# Editing a minibinder against a Methylotenera peptidase

The target is a peptidase from Methylotenera sp.

Target sequence: MPIIVSPNLPVNAVRVSLHPPHFSLPLYGGKVSAAQSRWASAAQDYMDDDFGVLGGRLDLNVRFVTNPPSTFVMPVDGDSMIKAGLFPGTIAIIDKNADAKSGSIVVVWYGDKYIVKRLYIKGNIVKLRSEHPKIREYPPILFKGDDELVIWGVVKHGINTY

Starting binder: SRRANAAFEELRRLFDRNGSLTVEEKRAALEKYGITTPEAANRVAGLLFDELEDRGKPGDAERNAITILDLVS

Modelled complex:
């Protein structure tokens, strides 16, 4: 199946800064308990260099933007992915050069618009699924072996504001 | 759409009864419910793929879904 990188930029997509400021934040190693009132035990306050953490501190740009030249942000429009935590108004962080794999959330050109779906590769079929409680309102979209699949990019993260 | 959902439900009932679907059963369901566009056929095929993925013989989901897509293309 040919995967075609879309030549068009989604209307609300904005490229991230190539030279972001550095802004280091403290990252607390303990976890918030929702189930019980008890003292937090001593926890590992540091993780290895995973997630952009160094010395118990976090830079959000380092953590969430691993490939700035190919990374864009845009607001999510619609609710088809709410079970994946992508709500209307979520800011999606999208990498156009990331390899889309089975399980990736992708931005796809379909039906004369950009949509956001979970990608599954099943034998000779690619399936694009919504993640919404109303399953029958959002059936999967299928691509067979001679179809063109136009992926603009892979959603790496989403930022929700409350 | 309501028409795509209805076509799917008829195909599901046929599969439940017979353990398989013929090309003619698929064509007849598409015609009966007026499934004439690629987008509507894709909706029927997607619903059917999900229904059969864990139920039929290996390859049933793919085979039946591809046939639906081909009948309208």
């Amino acid at each position: 199946m040919p995967i075609i990188v879309s030549p068009n930029l989604p209307v609300n997509a904005v490229r991230v800064s190539l030279h972001p400021p550095h802004f280091s934040l403290p990252l607390y190693g303990g976890k918030v308990s929702a189930a019980q009132s008890r003292w937090a035990s001593a926890a590992q306050d540091y993780m290895d260099d995973d997630f952009g953490v160094l010395g118990g501190r976090l830079d959000l740009n380092v953590r969430f933007v691993t490939n700035p030249p190919s990374t864009f942000v845009m607001p999510v429009d619609g609710d088809s992915m709410i079970k994946a935590g992508l709500f209307p108004g979520t800011i999606a962080i999208i990498d156009k050069n990331a390899d889309a794999k089975s399980g990736s959330i992708v931005v796809v050109w379909y039906g004369d618009k950009y949509i956001v779906k979970r990608l599954y590769i099943k034998g000779n079929i690619v399936k694009l699924r919504s993640e919404h409680p109303k399953i029958r309102e959002y059936p999967p979209i299928l691509f067979k072996g001679d179809d063109e699949l136009v992926i603009w990019g892979v959603v790496k993260h989403g930022i929700n504001t409350y | 759409s309501r028409r795509a959902n209805a076509a799917f439900e008829e195909l599901r009932r046929l599969f439940d009864r017979n353990g398989s679907l013929t090309v003619e059963e698929k064509r007849a369901a598409l015609e009966k419910y007026g499934i004439t566009t690629p987008e509507a056929a894709n909706r029927v095929a997607g619903l059917l793929f999900d229904e059969l993925e864990d139920r039929g013989k290996p390859g049933d989901a793919e085979r039946n879904a591809i046939t639906i897509l081909d009948l309208v293309s």

All the structures and binding effects we discuss are computed predictions, not measurements.

## Helices 3 and 4 of the binder

Trial 1, L47K+E62F, comes out far behind the starting design in the prediction. On helix 3, lysine touches target P139 much as leucine does. On helix 4, phenylalanine stays against target I125 but cannot make glutamate's hydrogen bond to the backbone of target N124. That loss may matter, though we cannot separate the edits.

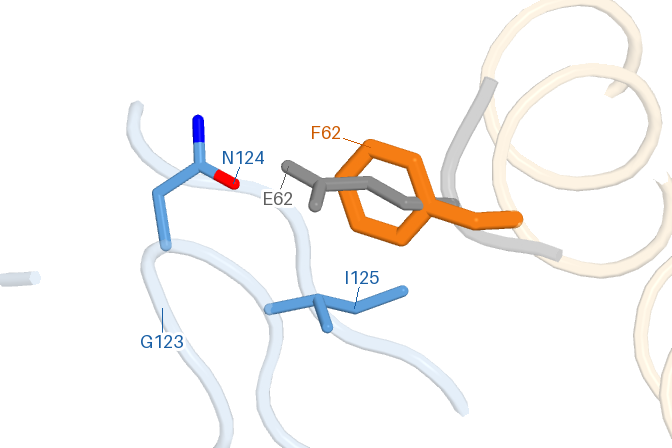
E62F beside target G123, N124 and I125, with the old side chain gray, the new one orange and target residues blue. Throughout, dashed lines are the polar contacts of just the one model drawn; the description keeps to bonds found in a majority of the models.

Trial 2 is N42I+E62V, and predicted binding is greatly reduced. Binder N42, on helix 3, normally lies against target I141 and L142 and hydrogen-bonds to the L142 backbone. Both edits remove polar groups that bond to target backbone, which may explain why the variant has no reliable placement.

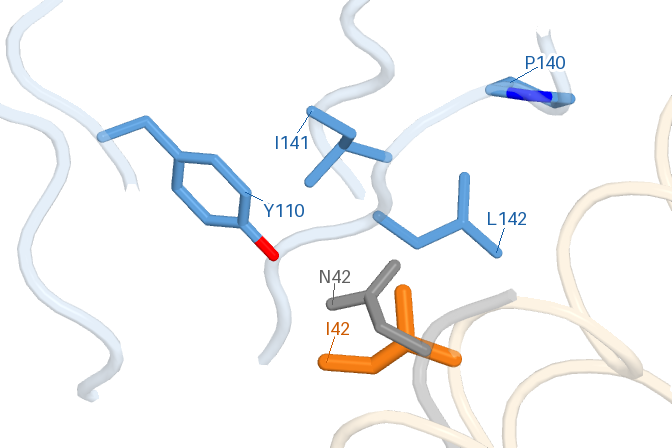
N42I with target Y110, P140, I141 and L142.

With E53Y, trial 3 leaves predicted binding about unchanged. This helix 3 glutamate forms salt bridges with target K122 and K127, whereas tyrosine simply rests against K122. The charge seems dispensable here, and the starting design remains the current lead.

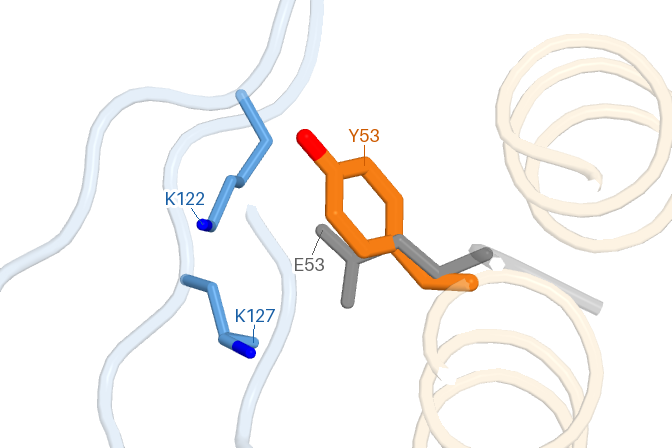
E53Y with target K122 and K127.

## Helix 1 and the binder's C-terminal end

Trial 4, N5E+D70N, comes out ahead in the prediction and becomes the current lead. On helix 1, a position with no lasting contact gains a salt bridge to target R136. On helix 4, asparagine trades aspartate's salt bridge with target K144 for a hydrogen bond and close contact. Either edit could be responsible.

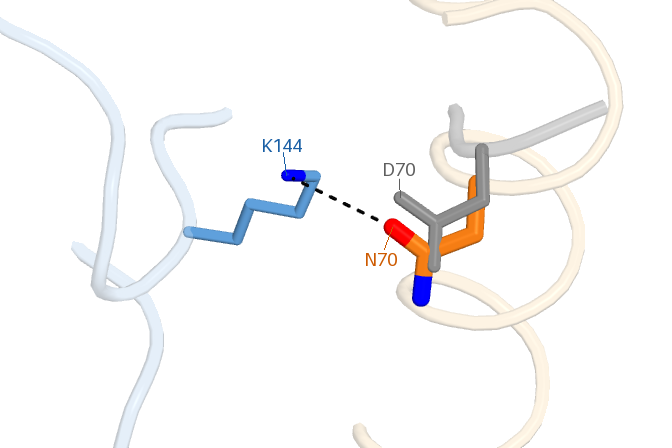
D70N with target K144.

## Helix 3 along target residues 127 to 142

In trial 5, N42D alone is predicted to impair binding severely. The binder no longer settles convincingly on the target. Aspartate is nearly the same size as asparagine but lacks its amide NH2, so it probably cannot donate the hydrogen bond to the backbone of target L142. It also brings a charge next to hydrophobic residues.

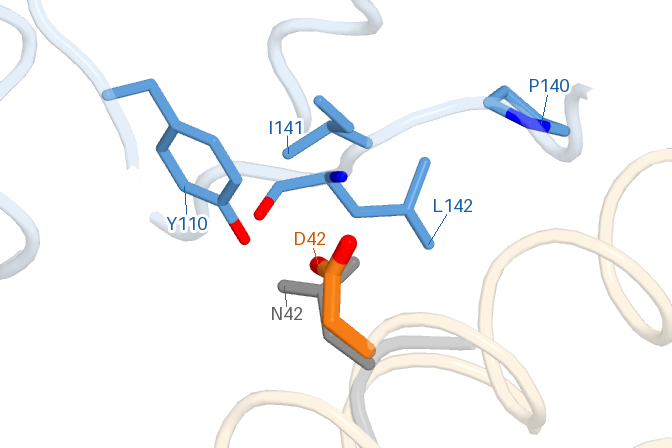
N42D, laid onto the earlier design's pose, with target Y110, P140, I141 and L142.

Trial 6, N42S+R43D, also falls far behind in the prediction. Binder R43 only grazes target P139 in the current lead, and the variant's placement is too uncertain to read. Serine may be too short to reach the L142 backbone, although the neighboring charge reversal could contribute.

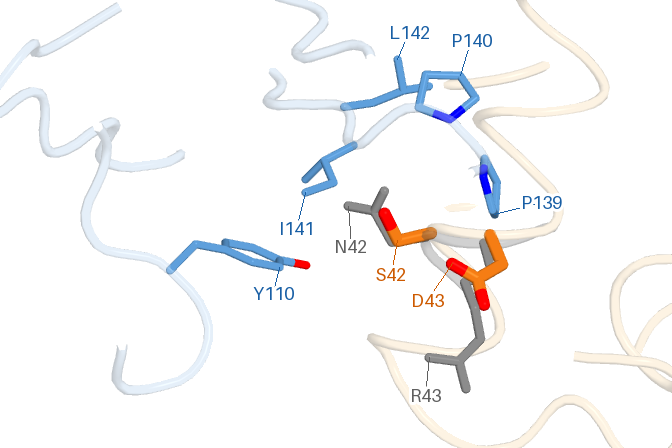
N42S+R43D with target Y110, P139, P140, I141 and L142.

Trial 7 brings D50Y+E53Y, and predicted binding drops sharply. Binder D50 pairs with target K127 and R129 and touches P140, so these edits remove both acids facing K127, and no dependable pose emerges. Since E53Y alone is tolerated, we suspect the bulky ring at 50, or the combination.

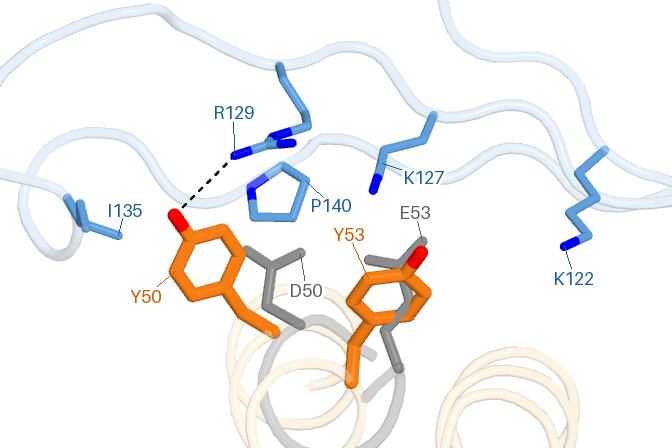
D50Y+E53Y with target K122, K127, R129, I135 and P140.

## Helices 1 and 4

For trial 8, E9R+I66V, predicted binding is essentially unchanged, and neither edit is kept. Arginine on helix 1 gives up glutamate's salt bridge to target R136. On helix 4, the smaller valine touches target K144 instead of I125, and binder E62 loses its bond to the N124 backbone. These contacts therefore look negotiable, and that bond alone is unlikely to explain trials 1 and 2.

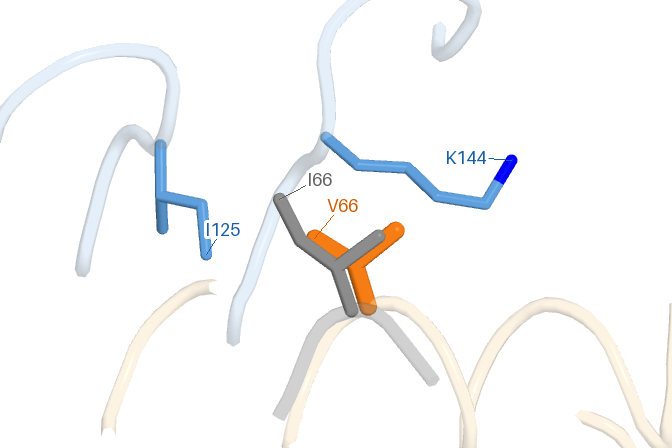
I66V with target I125 and K144.

Trial 9, G59E, is predicted to improve binding, and we carry it forward. Neither residue at this helix 4 position holds a contact with the target. Elsewhere, binder E53 leans against target K122, while binder E5 loses its bridge to R136. The contacts do not explain the gain, though replacing flexible glycine might steady the helix.

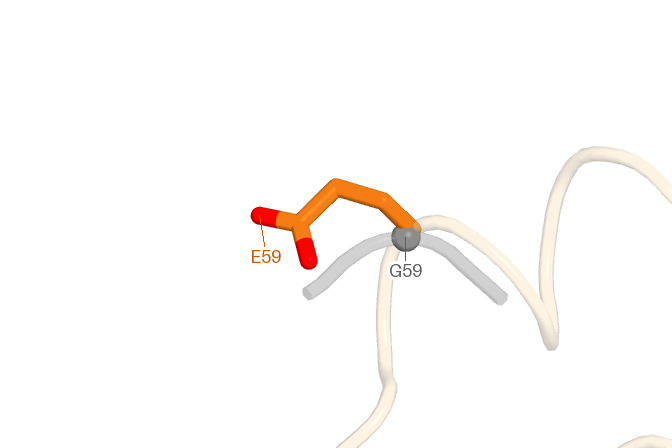
G59E, with no target residue close enough to draw.

## Around target R136 and L142

In trial 10, E5D+D50M, predicted binding is improved, and both edits join the current lead. Position 5 goes from brushing target R136 to making no lasting contact. Methionine at 50 surrenders the salt bridges to target K127 and R129 but spreads across I135, R136, P139 and P140. Its flexible, nonpolar chain plausibly suits this largely hydrophobic patch.

The binder's other contacts shift too. E53 leaves target K122 and picks up R129, E51 pairs with target R136, and E39 reaches target Y110.

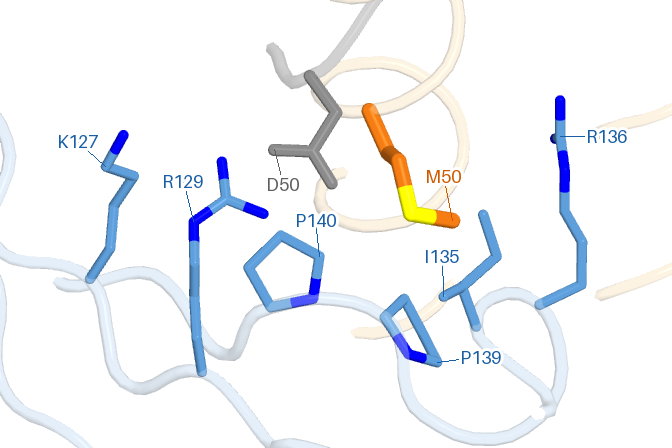
D50M with target K127, R129, I135, R136, P139 and P140.

Trial 11, A45I+E51I, lands far behind in the prediction. On helix 3, A45 sits at the edge of contact with target L142, and E51 bridges to target R136. The variant finds no trustworthy arrangement. Isoleucine might crowd position 45, and at 51 it removes the charge, but neither effect is isolated.

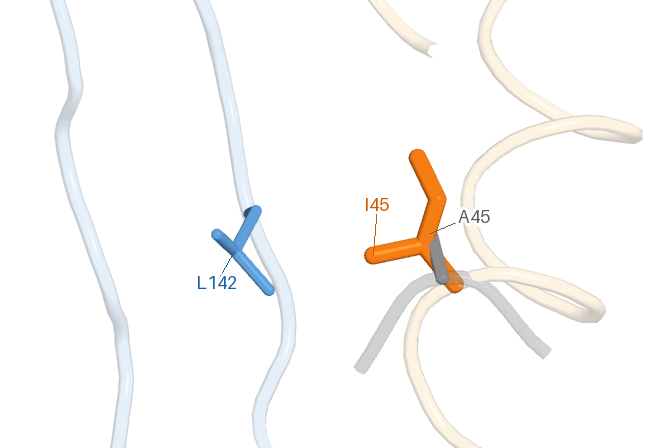
A45I with target L142.

F8M+L69R, trial 12, is predicted to weaken binding greatly. On helix 1, position 8 loses a faint touch with target R136. On helix 4, leucine's packing against target L142 and K144 gives way to arginine's hydrogen bond with the L142 backbone and salt bridge with target D147. Binder E53 also loses target K127. The new polar contacts may not repay the lost ones, or F8M may disturb the binder's fold.

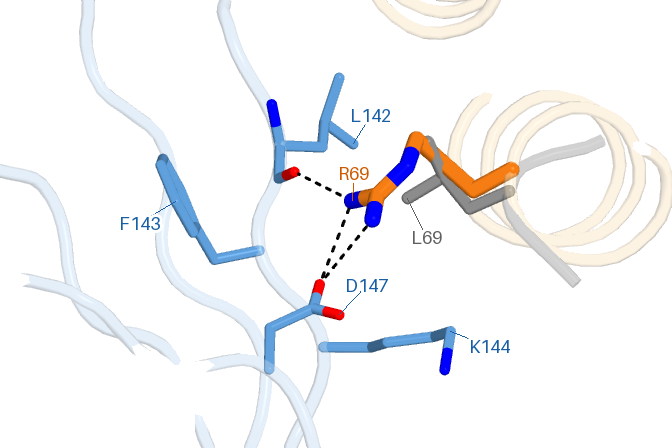
L69R with target L142, F143, K144 and D147.

## The middle of helix 3

Trial 13, M50V+E51Y, comes out behind in the prediction. Valine reaches only target P140, leaving the rest of methionine's patch uncovered. Tyrosine drops the salt bridge to target R136, which binder E9 picks up. The shorter reach at 50 is a plausible cause, although the edits come together.

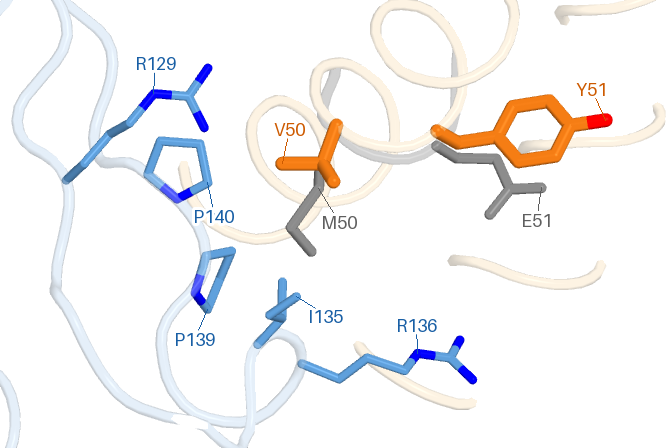
M50V+E51Y with target R129, I135, R136, P139 and P140.

With N18P+M50D in trial 14, predicted binding is reduced. Position 18, on helix 1, stays clear of the target either way. Aspartate recovers its bridges to target K127 and R129, but loses I135, R136 and P139, and the accompanying gains at binder E39, E51 and E53 disappear. This supports methionine at 50, with the caveat that proline may disturb its helix.

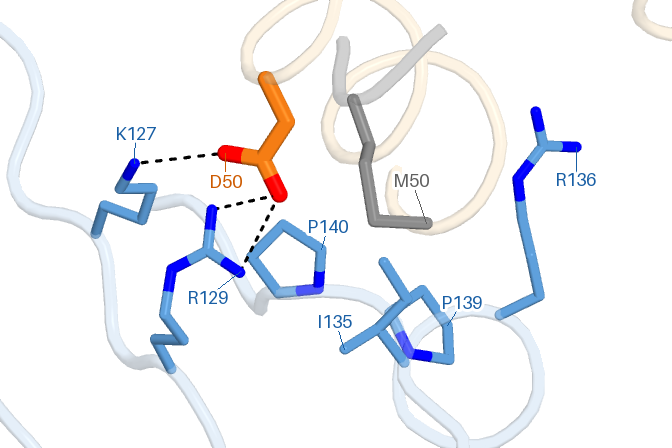
M50D with target K127, R129, I135, R136, P139 and P140.

Trial 15, E51F, makes little difference to predicted binding and is not kept. The salt bridge to target R136 vanishes, and phenylalanine makes no lasting contact in its place. That bridge thus seems optional, pointing toward A45I and M50V as the likelier problems in trials 11 and 13.

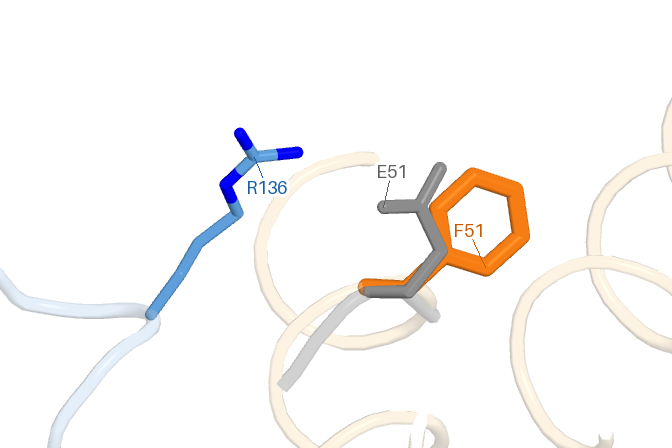
E51F with target R136.

Trial 16, E51A+E53K, leaves the design far behind in the prediction. The edits remove the acids paired with target R136, K127 and R129, and the binder's position becomes uncertain. Each site has tolerated an uncharged replacement, so we suspect repulsion between the new lysine and target K127 and R129, though losing both acids could also matter.

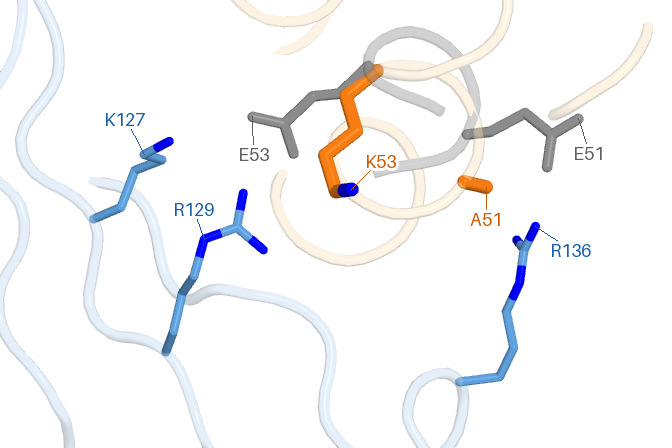
E51A+E53K, laid onto the earlier design's pose, with target K127, R129 and R136.

## What this target wants

The best design overall comes from trial 10 and differs from the start by N5D+D50M+G59E+D70N. It comes out far ahead of the start in the prediction, with a confidently modelled interface.

Final binder: SRRADAAFEELRRLFDRNGSLTVEEKRAALEKYGITTPEAANRVAGLLFMELEDRGKPEDAERNAITILNLVS

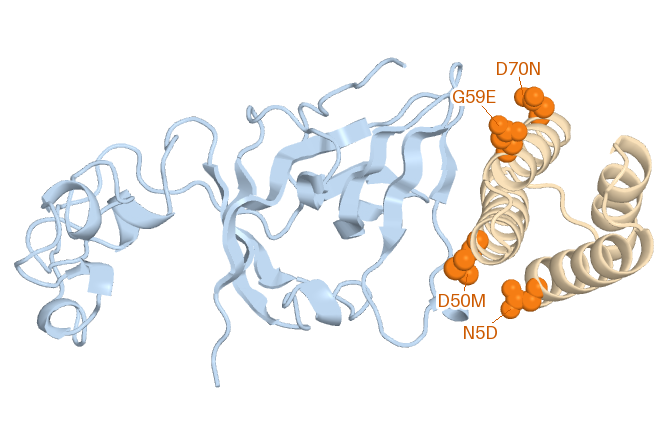
The whole final complex, with the target pale blue, the binder pale orange and side chains that differ from the start as orange spheres.

The predictions favor an interface carried by the binder's helix 3. Keep asparagine at 42 for its hydrogen bond to the backbone of target L142. At 50, they favor a long, flexible, nonpolar side chain covering target I135, R136, P139 and P140. Binder L47 and F49 add hydrophobic contact with target P139 and L142, respectively, and E53 complements target K127 and R129, although tyrosine is tolerated there alongside D50.

On helix 4, the favored design sets I66 against target I125, L69 against L142 and K144, and N70 against K144. Glutamate is preferred to glycine at 59, even without a direct contact. Individual salt bridges to target R136 appear expendable.

The predictions argue most clearly against replacing binder N42. Paired edits also caution against tyrosine or valine at 50, a bulkier residue at 45, arginine at 69, and a positive charge at 53, facing the target's basic residues.